Side-chain substitutions in a minibinder against a peptidase

The starting design was an 86-residue minibinder that laid a small β-sheet and its adjoining loops against a largely helical face of the target, a peptidase.

Target sequence: MSKVYLALYKGRKQIKSPKDIIYRVTDWAIRKATRGEYSHCEIAIRLPDGQFDCYTSSHRDGGVRCKRMELPSDKWDLIELPKPNLTYGRAMKLWRETKGKKYDLSGVLAVKSVFRRLKFRQSPEKWFCSEWCAAVIGFGEPSKYSPADLAAVMKQDQF

Starting binder: MSRLARRLRRFLRDNDPKIDRRENVASFENGELKPFDEDDEDYIGAYYLPEMDFWFLVVGGEPYLAENARSLKRLIRAAIRAAEAA

Predicted structure:
Amino acid sequence: MSKVYLALYKGRKQIKSPKDIIYRVTDWAIRKATRGEYSHCEIAIRLPDGQFDCYTSSHRDGGVRCKRMELPSDKWDLIELPKPNLTYGRAMKLWRETKGKKYDLSGVLAVKSVFRRLKFRQSPEKWFCSEWCAAVIGFGEPSKYSPADLAAVMKQDQF
Amino acid sequence: MSRLARRLRRFLRDNDPKIDRRENVASFENGELKPFDEDDEDYIGAYYLPEMDFWFLVVGGEPYLAENARSLKRLIRAAIRAAEAA
């Protein structure tokens, strides 16, 4: 059975093009709004060669997608998830139901409700990264979890 | 008048038509747009995200959201008032 992880992004995008500036700003905004060190997270399935098949809703990639990644430790913290068979099954089910759906940036920024106007509606057609990961893990209200919330809860469970 | 309030008034005056056209705007340095620096407390920038159809505003080291150009300008004017009150 392949191990399944929650992968939490703590890196900073190198600015090589004008589009990278927007990604740096949005990653920074997520960290500030959620009061955490992580701007993104993935459900990551370890492969025999040490790479990972990673599933999430990604701002940079336009929404829910699968991507093969190396997850270097200077940019990612990994938390092994319990019950890998169940978690894998939930991930594949949610993936089939949601692949191609758009990213919900306003949703992730509203998790801690630090913005005065929260007119951005929750849409079943949009997902943010930690909402997607929380649904896989099995939380009852996935949209209430930031990447930092998942990190705190899942690290506490490992103790 | 505080330095931040003066800079925000200039920012709004100089960029008002660009905001209406949904163009990204930032503080200028020597005639060029200053790239985002999260450690620069003097950074002022506004970014329209067309996929999500709203604006980011970065001012005073904090992010803000606005639904449209009118709300963005209102937010900037509120930041000016806050800077003058401090």

The binder's Phe36, Tyr47, Phe56, Val58 and Pro63 covered the target helix bearing Val25, Trp28 and Ala29, while Met52, Phe54 and Leu65 met a neighbouring patch around the target's Leu105, Leu109 and Phe120. Binder Glu38 formed salt bridges with target Arg12 and Arg31, and binder Glu62 with target Lys32. All structures and outcomes here were computed, and none rests on experiment. Each trial modified the best design so far, called the baseline.

Trial 1. Leu49Arg/Glu62Asp/Tyr64Ile was expected to lower affinity, and the variant had no reliable pose. Leu49, on the first strand, had grazed the target's Ile22, Thr26 and Leu105, a mostly nonpolar setting for arginine. On the third strand, the shorter aspartate may have strained the salt bridge to target Lys32, and Tyr64 had only brushed target Phe115. The three effects could not be separated.

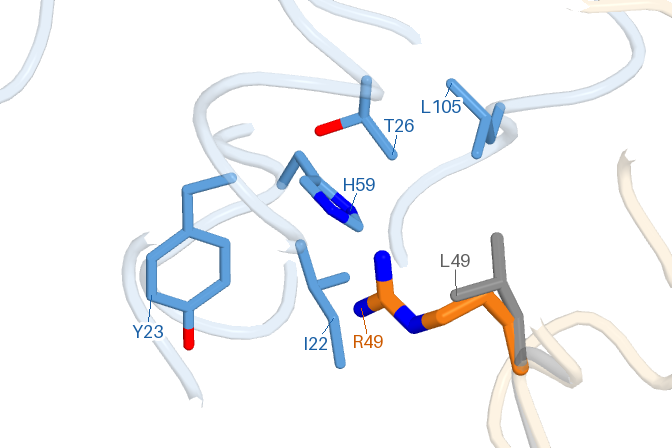
Leu49Arg, laid onto the earlier pose near target Ile22, Thr26 and Leu105, with the old side chain gray, the new one orange and target residues blue. In every panel, a dashed line is a polar contact in that particular model; the description keeps to bonds found in a majority of the models.

Trial 2. The Phe36Tyr/Glu51Ala/Glu67Arg variant was predicted to be less able to bind, and could not be placed with confidence. All three positions lay in loops. Phe36 had rested on the target's Arg24, Val25 and Trp28, where an added hydroxyl might be hard to accommodate. Glu67 had leaned on target Phe120, and Glu51 had no steady partner. Removing two acids and adding a base may also have suited this arginine- and lysine-rich surface poorly.

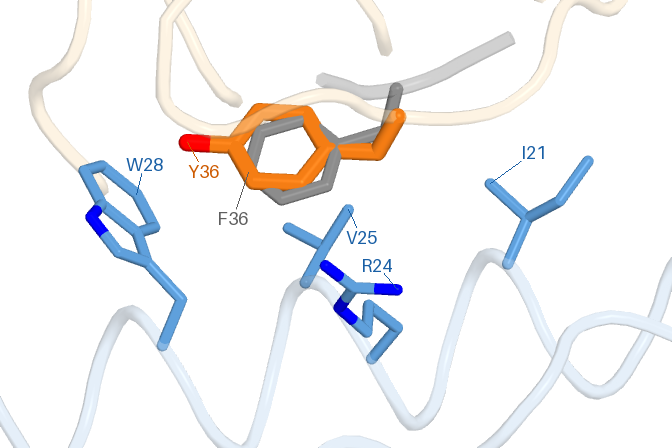
Phe36Tyr beside target Arg24, Val25 and Trp28.

Trial 3. Introduced alone, Phe36Leu impaired predicted binding, again leaving no trustworthy pose. Leucine kept the hydrophobic character but gave up the broad, flat ring that had lain against the target's Arg24, Val25 and Trp28. With the tyrosine variant also faring badly, the site seemed to prefer an unmodified phenyl ring, although only leucine was tested in isolation.

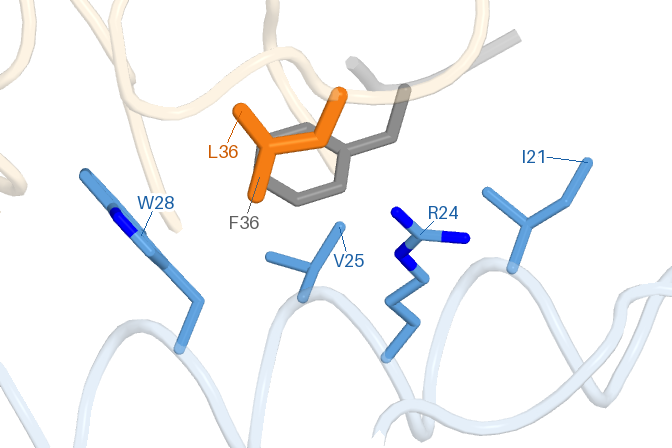
Phe36Leu beside target Arg24, Val25 and Trp28.

Trial 4. Glu51Leu/Val58Gly/Glu67Gln was expected to weaken binding, and no dependable pose emerged. Glycine removed the side chain that had met target Trp28 from the second strand, and it generally destabilizes β-sheets. That was a plausible cause, but the variant also lost the charges of Glu51 and of Glu67, which had sat against target Phe120. The starting design remained the baseline.

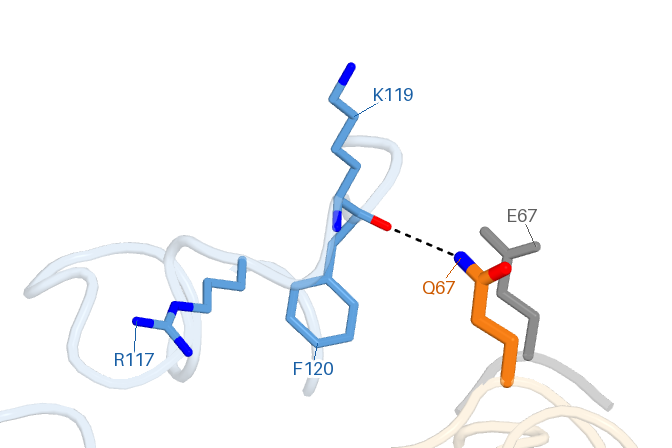
Glu67Gln near target Arg117, Lys119 and Phe120.

Trial 5. The Met52Phe/Pro63Phe variant was predicted to be better able to bind, and became the baseline. In its loop, Phe52 kept methionine's partners, the target's His59, Tyr103 and Leu105. On the third strand, Phe63 retained target Trp28, Ala29 and Lys32 and exchanged Phe115 for Ala33 and Leu109, while binder Glu67 lost its contact with Phe120. A large ring probably filled the space over the small alanines better than proline had, though neither substitution was tested alone.

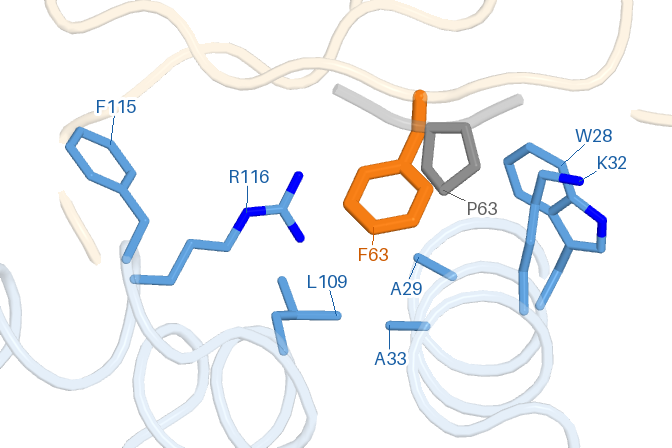
Pro63Phe among target Trp28, Ala29, Lys32, Ala33, Leu109 and Phe115.

Trial 6. Glu51Asp had essentially no effect on modelled binding, and was not kept. Neither acid made a lasting contact with the target from this loop, so a shorter side chain of the same charge presumably changed little that mattered.

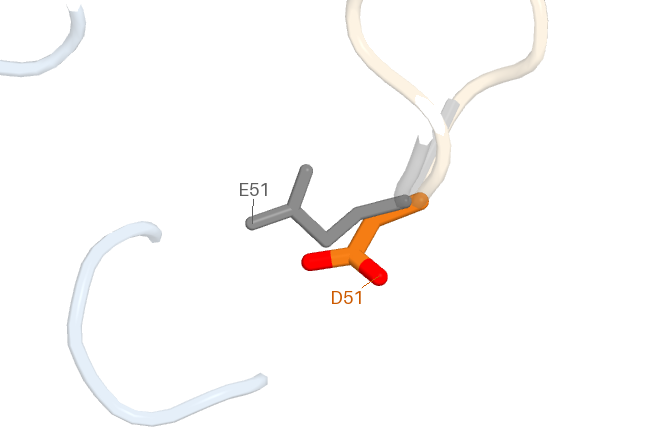
Glu51Asp, with no target residue close enough to be drawn.

Trial 7. Leu33Pro/Tyr47Val/Val58Ile was expected to raise affinity greatly, and all three substitutions were carried forward. On the first strand, Val47 kept the target's Val25 and met Ile22 where tyrosine had met Ile21. On the second, Ile58 reached target Val25 as well as Trp28. Both are β-branched residues that suit a strand, and together they may have seated the sheet more closely on the helix. Position 33 made no steady target contact before or after, though proline might have stiffened its loop. No single substitution could be credited.

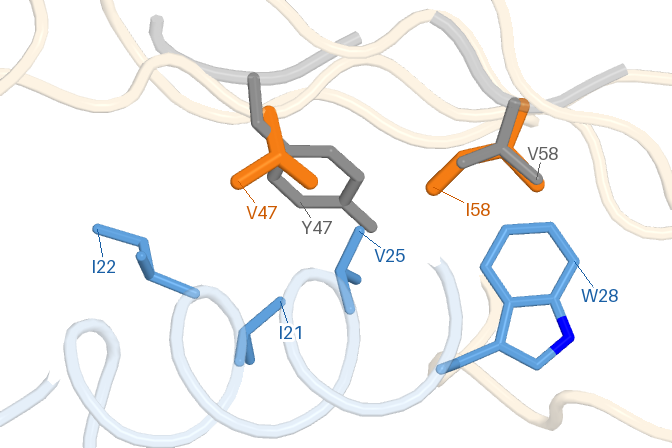
Tyr47Val and Val58Ile against target Ile21, Ile22, Val25 and Trp28.

Trial 8. The Phe52Ile/Phe56Asn/Phe63Tyr variant was predicted to be far less able to bind, with no convincing pose. Phe56, on the second strand, had by now been covering the target's Val25, Thr26, Ala29 and Leu109, and asparagine offered this largely nonpolar patch a small polar amide. Isoleucine removed the ring lying on target Tyr103 and Leu105, and tyrosine added a hydroxyl near target Ala33 and Leu109. Any of these could have contributed.

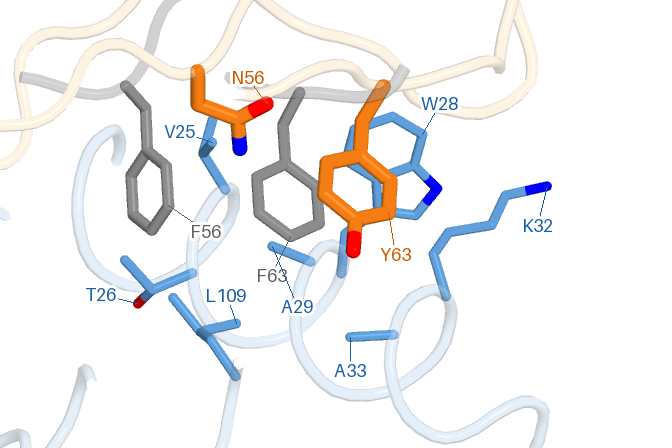
Phe63Tyr and Phe56Asn near target Val25, Thr26, Trp28, Ala29, Lys32, Ala33 and Leu109.

Trial 9. Together, Val47Pro/Phe52Leu/Phe63Met severely impaired predicted binding. Pro47, a poor strand residue, kept target Val25 but lost Ile22. Leu52 held target Leu105 but lost Tyr103, and Met63 gave up target Lys32, Ala33 and Leu109 while picking up Phe115. Packing also slipped elsewhere, with binder Phe36, Leu49 and Phe54 leaving target Arg24, Ile22 and Leu105, respectively. New hydrogen bonds, from the Leu52 backbone to target Arg121 and from binder Glu51 to target His59, apparently could not compensate.

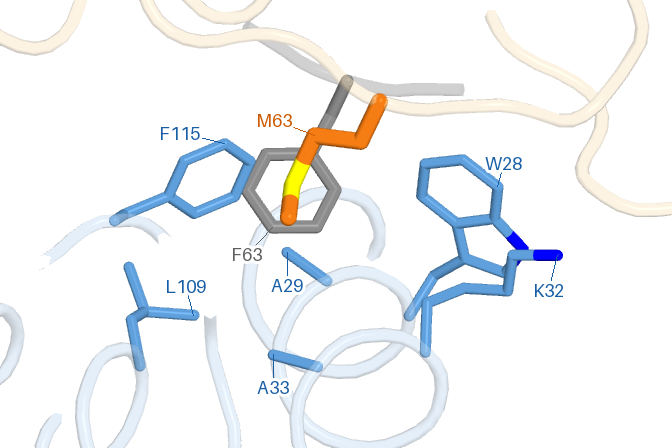
Phe63Met near target Trp28, Ala29, Lys32, Ala33, Leu109 and Phe115.

Trial 10. Ala26Gly in the binder was expected to lower affinity, and was dropped. Neither residue engaged the target steadily from this loop, and binder Phe54 actually gained a contact with target Phe120, so the contacts did not explain the result. Glycine may have made the loop too flexible.

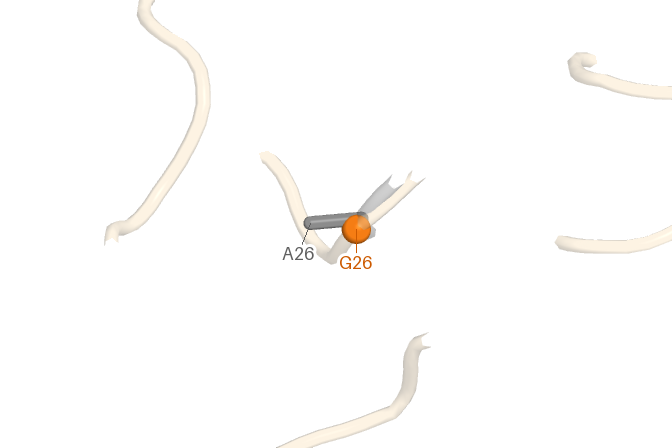
Ala26Gly, with no target residue close enough to be drawn.

Trial 11. The Ala78Gln variant was predicted to be about as able to bind as the baseline, which stayed in place. The position lay in the binder's second helix and had no steady target contact with either residue. Glutamine is comfortable in helices, which probably made the exchange harmless.

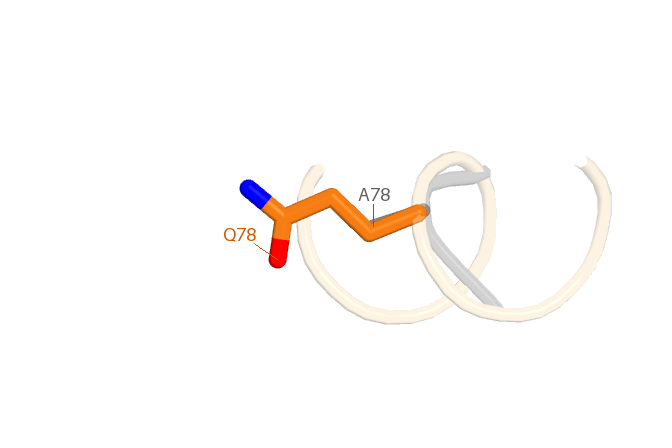
Ala78Gln, with no target residue near enough to show.

Trial 12. On its own, Phe56Gln sharply impaired predicted binding and left the pose undetermined. The ring had spanned the target's Val25, Thr26, Ala29 and Leu109, in the middle of the interface. An amide buried there would shed water with few hydrogen bonds in return. This suggested that asparagine at the same position could have been enough to spoil trial 8.

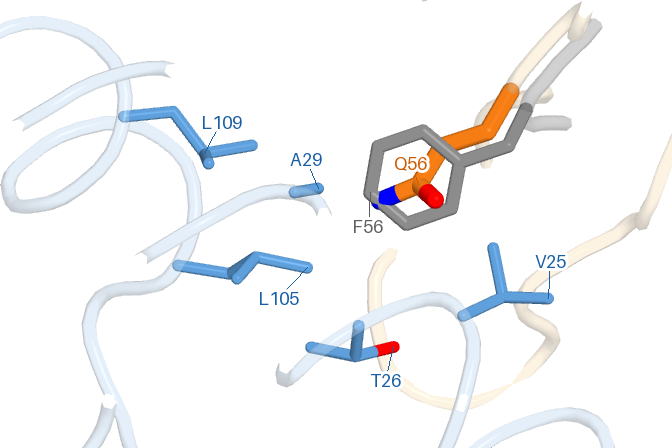
Phe56Gln facing target Val25, Thr26, Ala29 and Leu109.

Trial 13. Leu65Val was expected to raise affinity, and joined the baseline. By this stage Leu65, on the third strand, was only skimming target Leu109, and valine made no steady contact at all. The contacts therefore offered no explanation, though valine's preference for β-strands may have steadied the sheet.

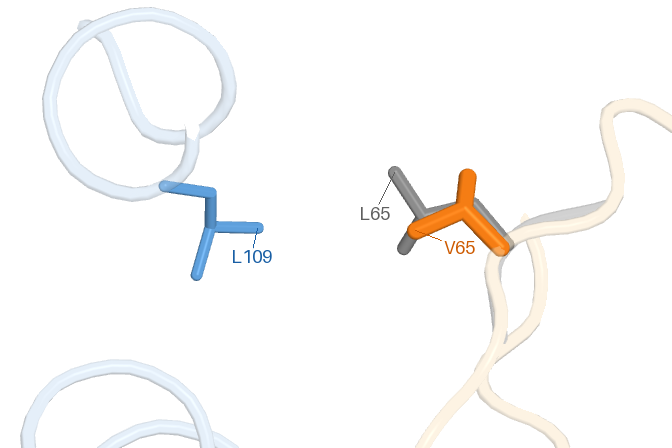
Leu65Val near target Leu109.

Trial 14. The Phe56Leu variant was predicted to be less able to bind. Leucine only brushed the target's Val25, Thr26 and Ala29 and no longer reached Leu109. Binder Glu38, Leu49 and Phe52 gained packing on target Arg12, Thr26 and His59, respectively, but the variant still fell short. Unlike the amide variants it kept a pose, suggesting that a nonpolar side chain met part of this site's needs and the ring's size and shape supplied the rest.

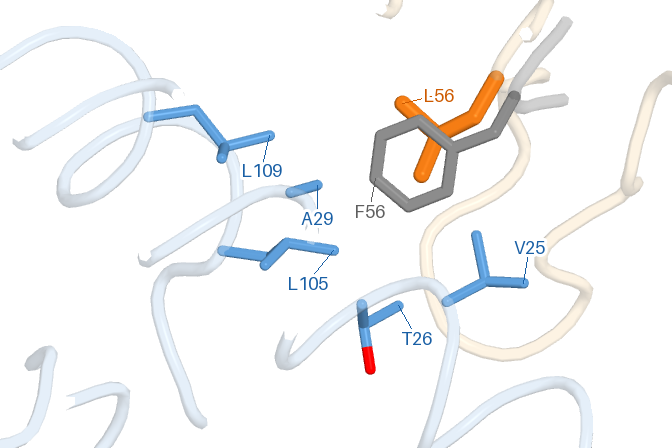
Phe56Leu facing target Val25, Thr26, Ala29 and Leu109.

Trial 15. In combination, Asn24Pro/Phe56Leu/Glu62Met greatly impaired modelled binding. Leu56 again made only glancing contacts. Met62 lay against target Phe115 but forfeited the salt bridge to Lys32, and Pro24 lost the loop's light touch on target Ile22. Binder Val47 also left Ile22, although Leu49 and Val65 picked up target Thr26 and Leu118. As the drop exceeded that for Phe56Leu alone, the lost salt bridge, the proline or both probably added to the cost.

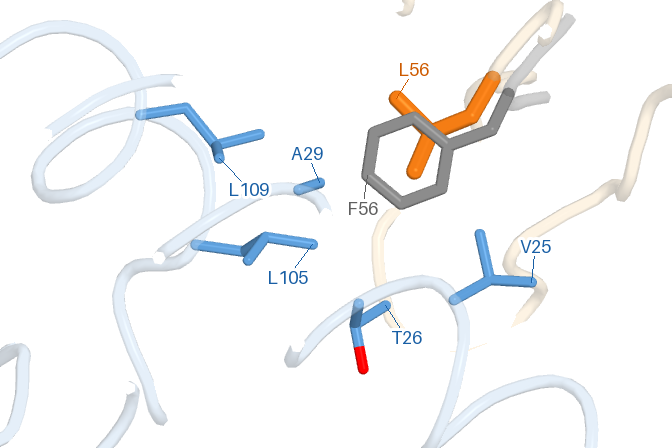
Phe56Leu, one of this variant's substitutions, near target Val25, Thr26, Ala29 and Leu109.

Trial 16. Gly61Ala was expected to lower affinity, and was not kept. The backbone hydrogen bond to target Lys32 survived, but binder Phe63 lost target Leu109 while Val65 gained Leu118. Glycine permits loop conformations that alanine finds costly, so the added methyl may have nudged the adjoining third strand out of its best position.

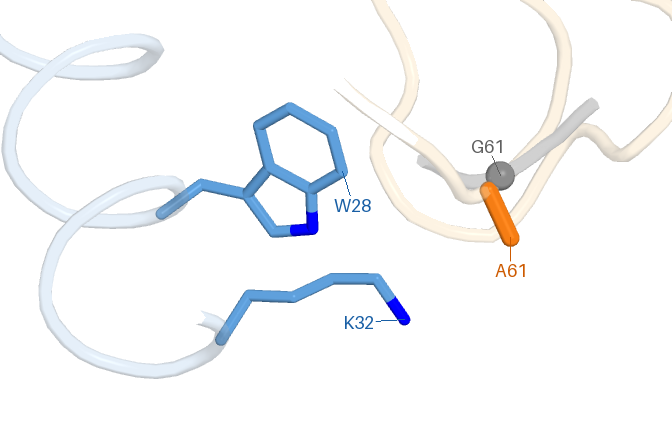
Gly61Ala near target Trp28 and Lys32.

The best design overall came from trial 13 and carried Leu33Pro/Tyr47Val/Met52Phe/Val58Ile/Pro63Phe/Leu65Val. It was predicted to bind far better than the starting design, and its interface was modelled with confidence.

Final binder: MSRLARRLRRFLRDNDPKIDRRENVASFENGEPKPFDEDDEDYIGAVYLPEFDFWFLIVGGEFYVAENARSLKRLIRAAIRAAEAA

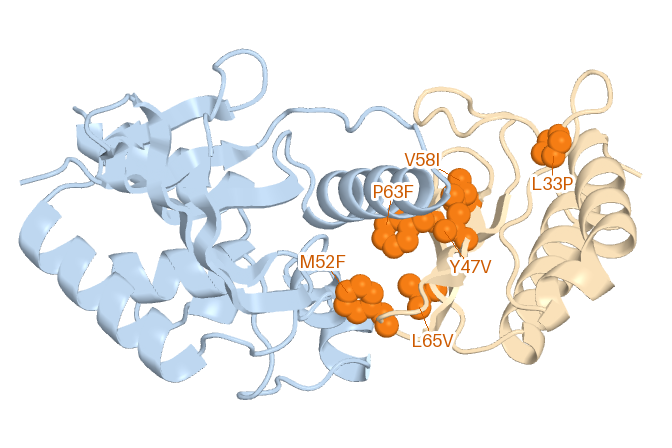
The whole final complex, with the target pale blue, the binder pale orange and side chains that differ from the start as orange spheres.

The predictions favored a close hydrophobic cover over the target's Val25, Trp28 and Ala29, extending to Leu105 and Leu109. The clearest preferences were for phenylalanine at binder position 56, in the centre, and at 36, against target Arg24, Val25 and Trp28. Phe63 reached from that helix to target Leu109 and Arg116, Phe52 lay on Tyr103 and Leu105, and Phe54 also met Leu105. Compact, β-branched residues served well at binder positions 47, 58 and 65, although the evidence for 47, 52, 58 and 63 came only from combined substitutions.

Around this core, the favored design answered the target's basic residues with acids, pairing Glu38 with Arg12, Arg24 and Arg31, and Glu62 with Lys32, which also hydrogen-bonded to the backbone of binder Gly61. Positions 51 and 78 tolerated the mild changes tried singly. The predictions argued against leucine at 36 or 56, polar amides at 56, alanine at 61 and glycine at 26, and less directly against putting proline or glycine into the contacting strands or giving up the salt bridge at 62.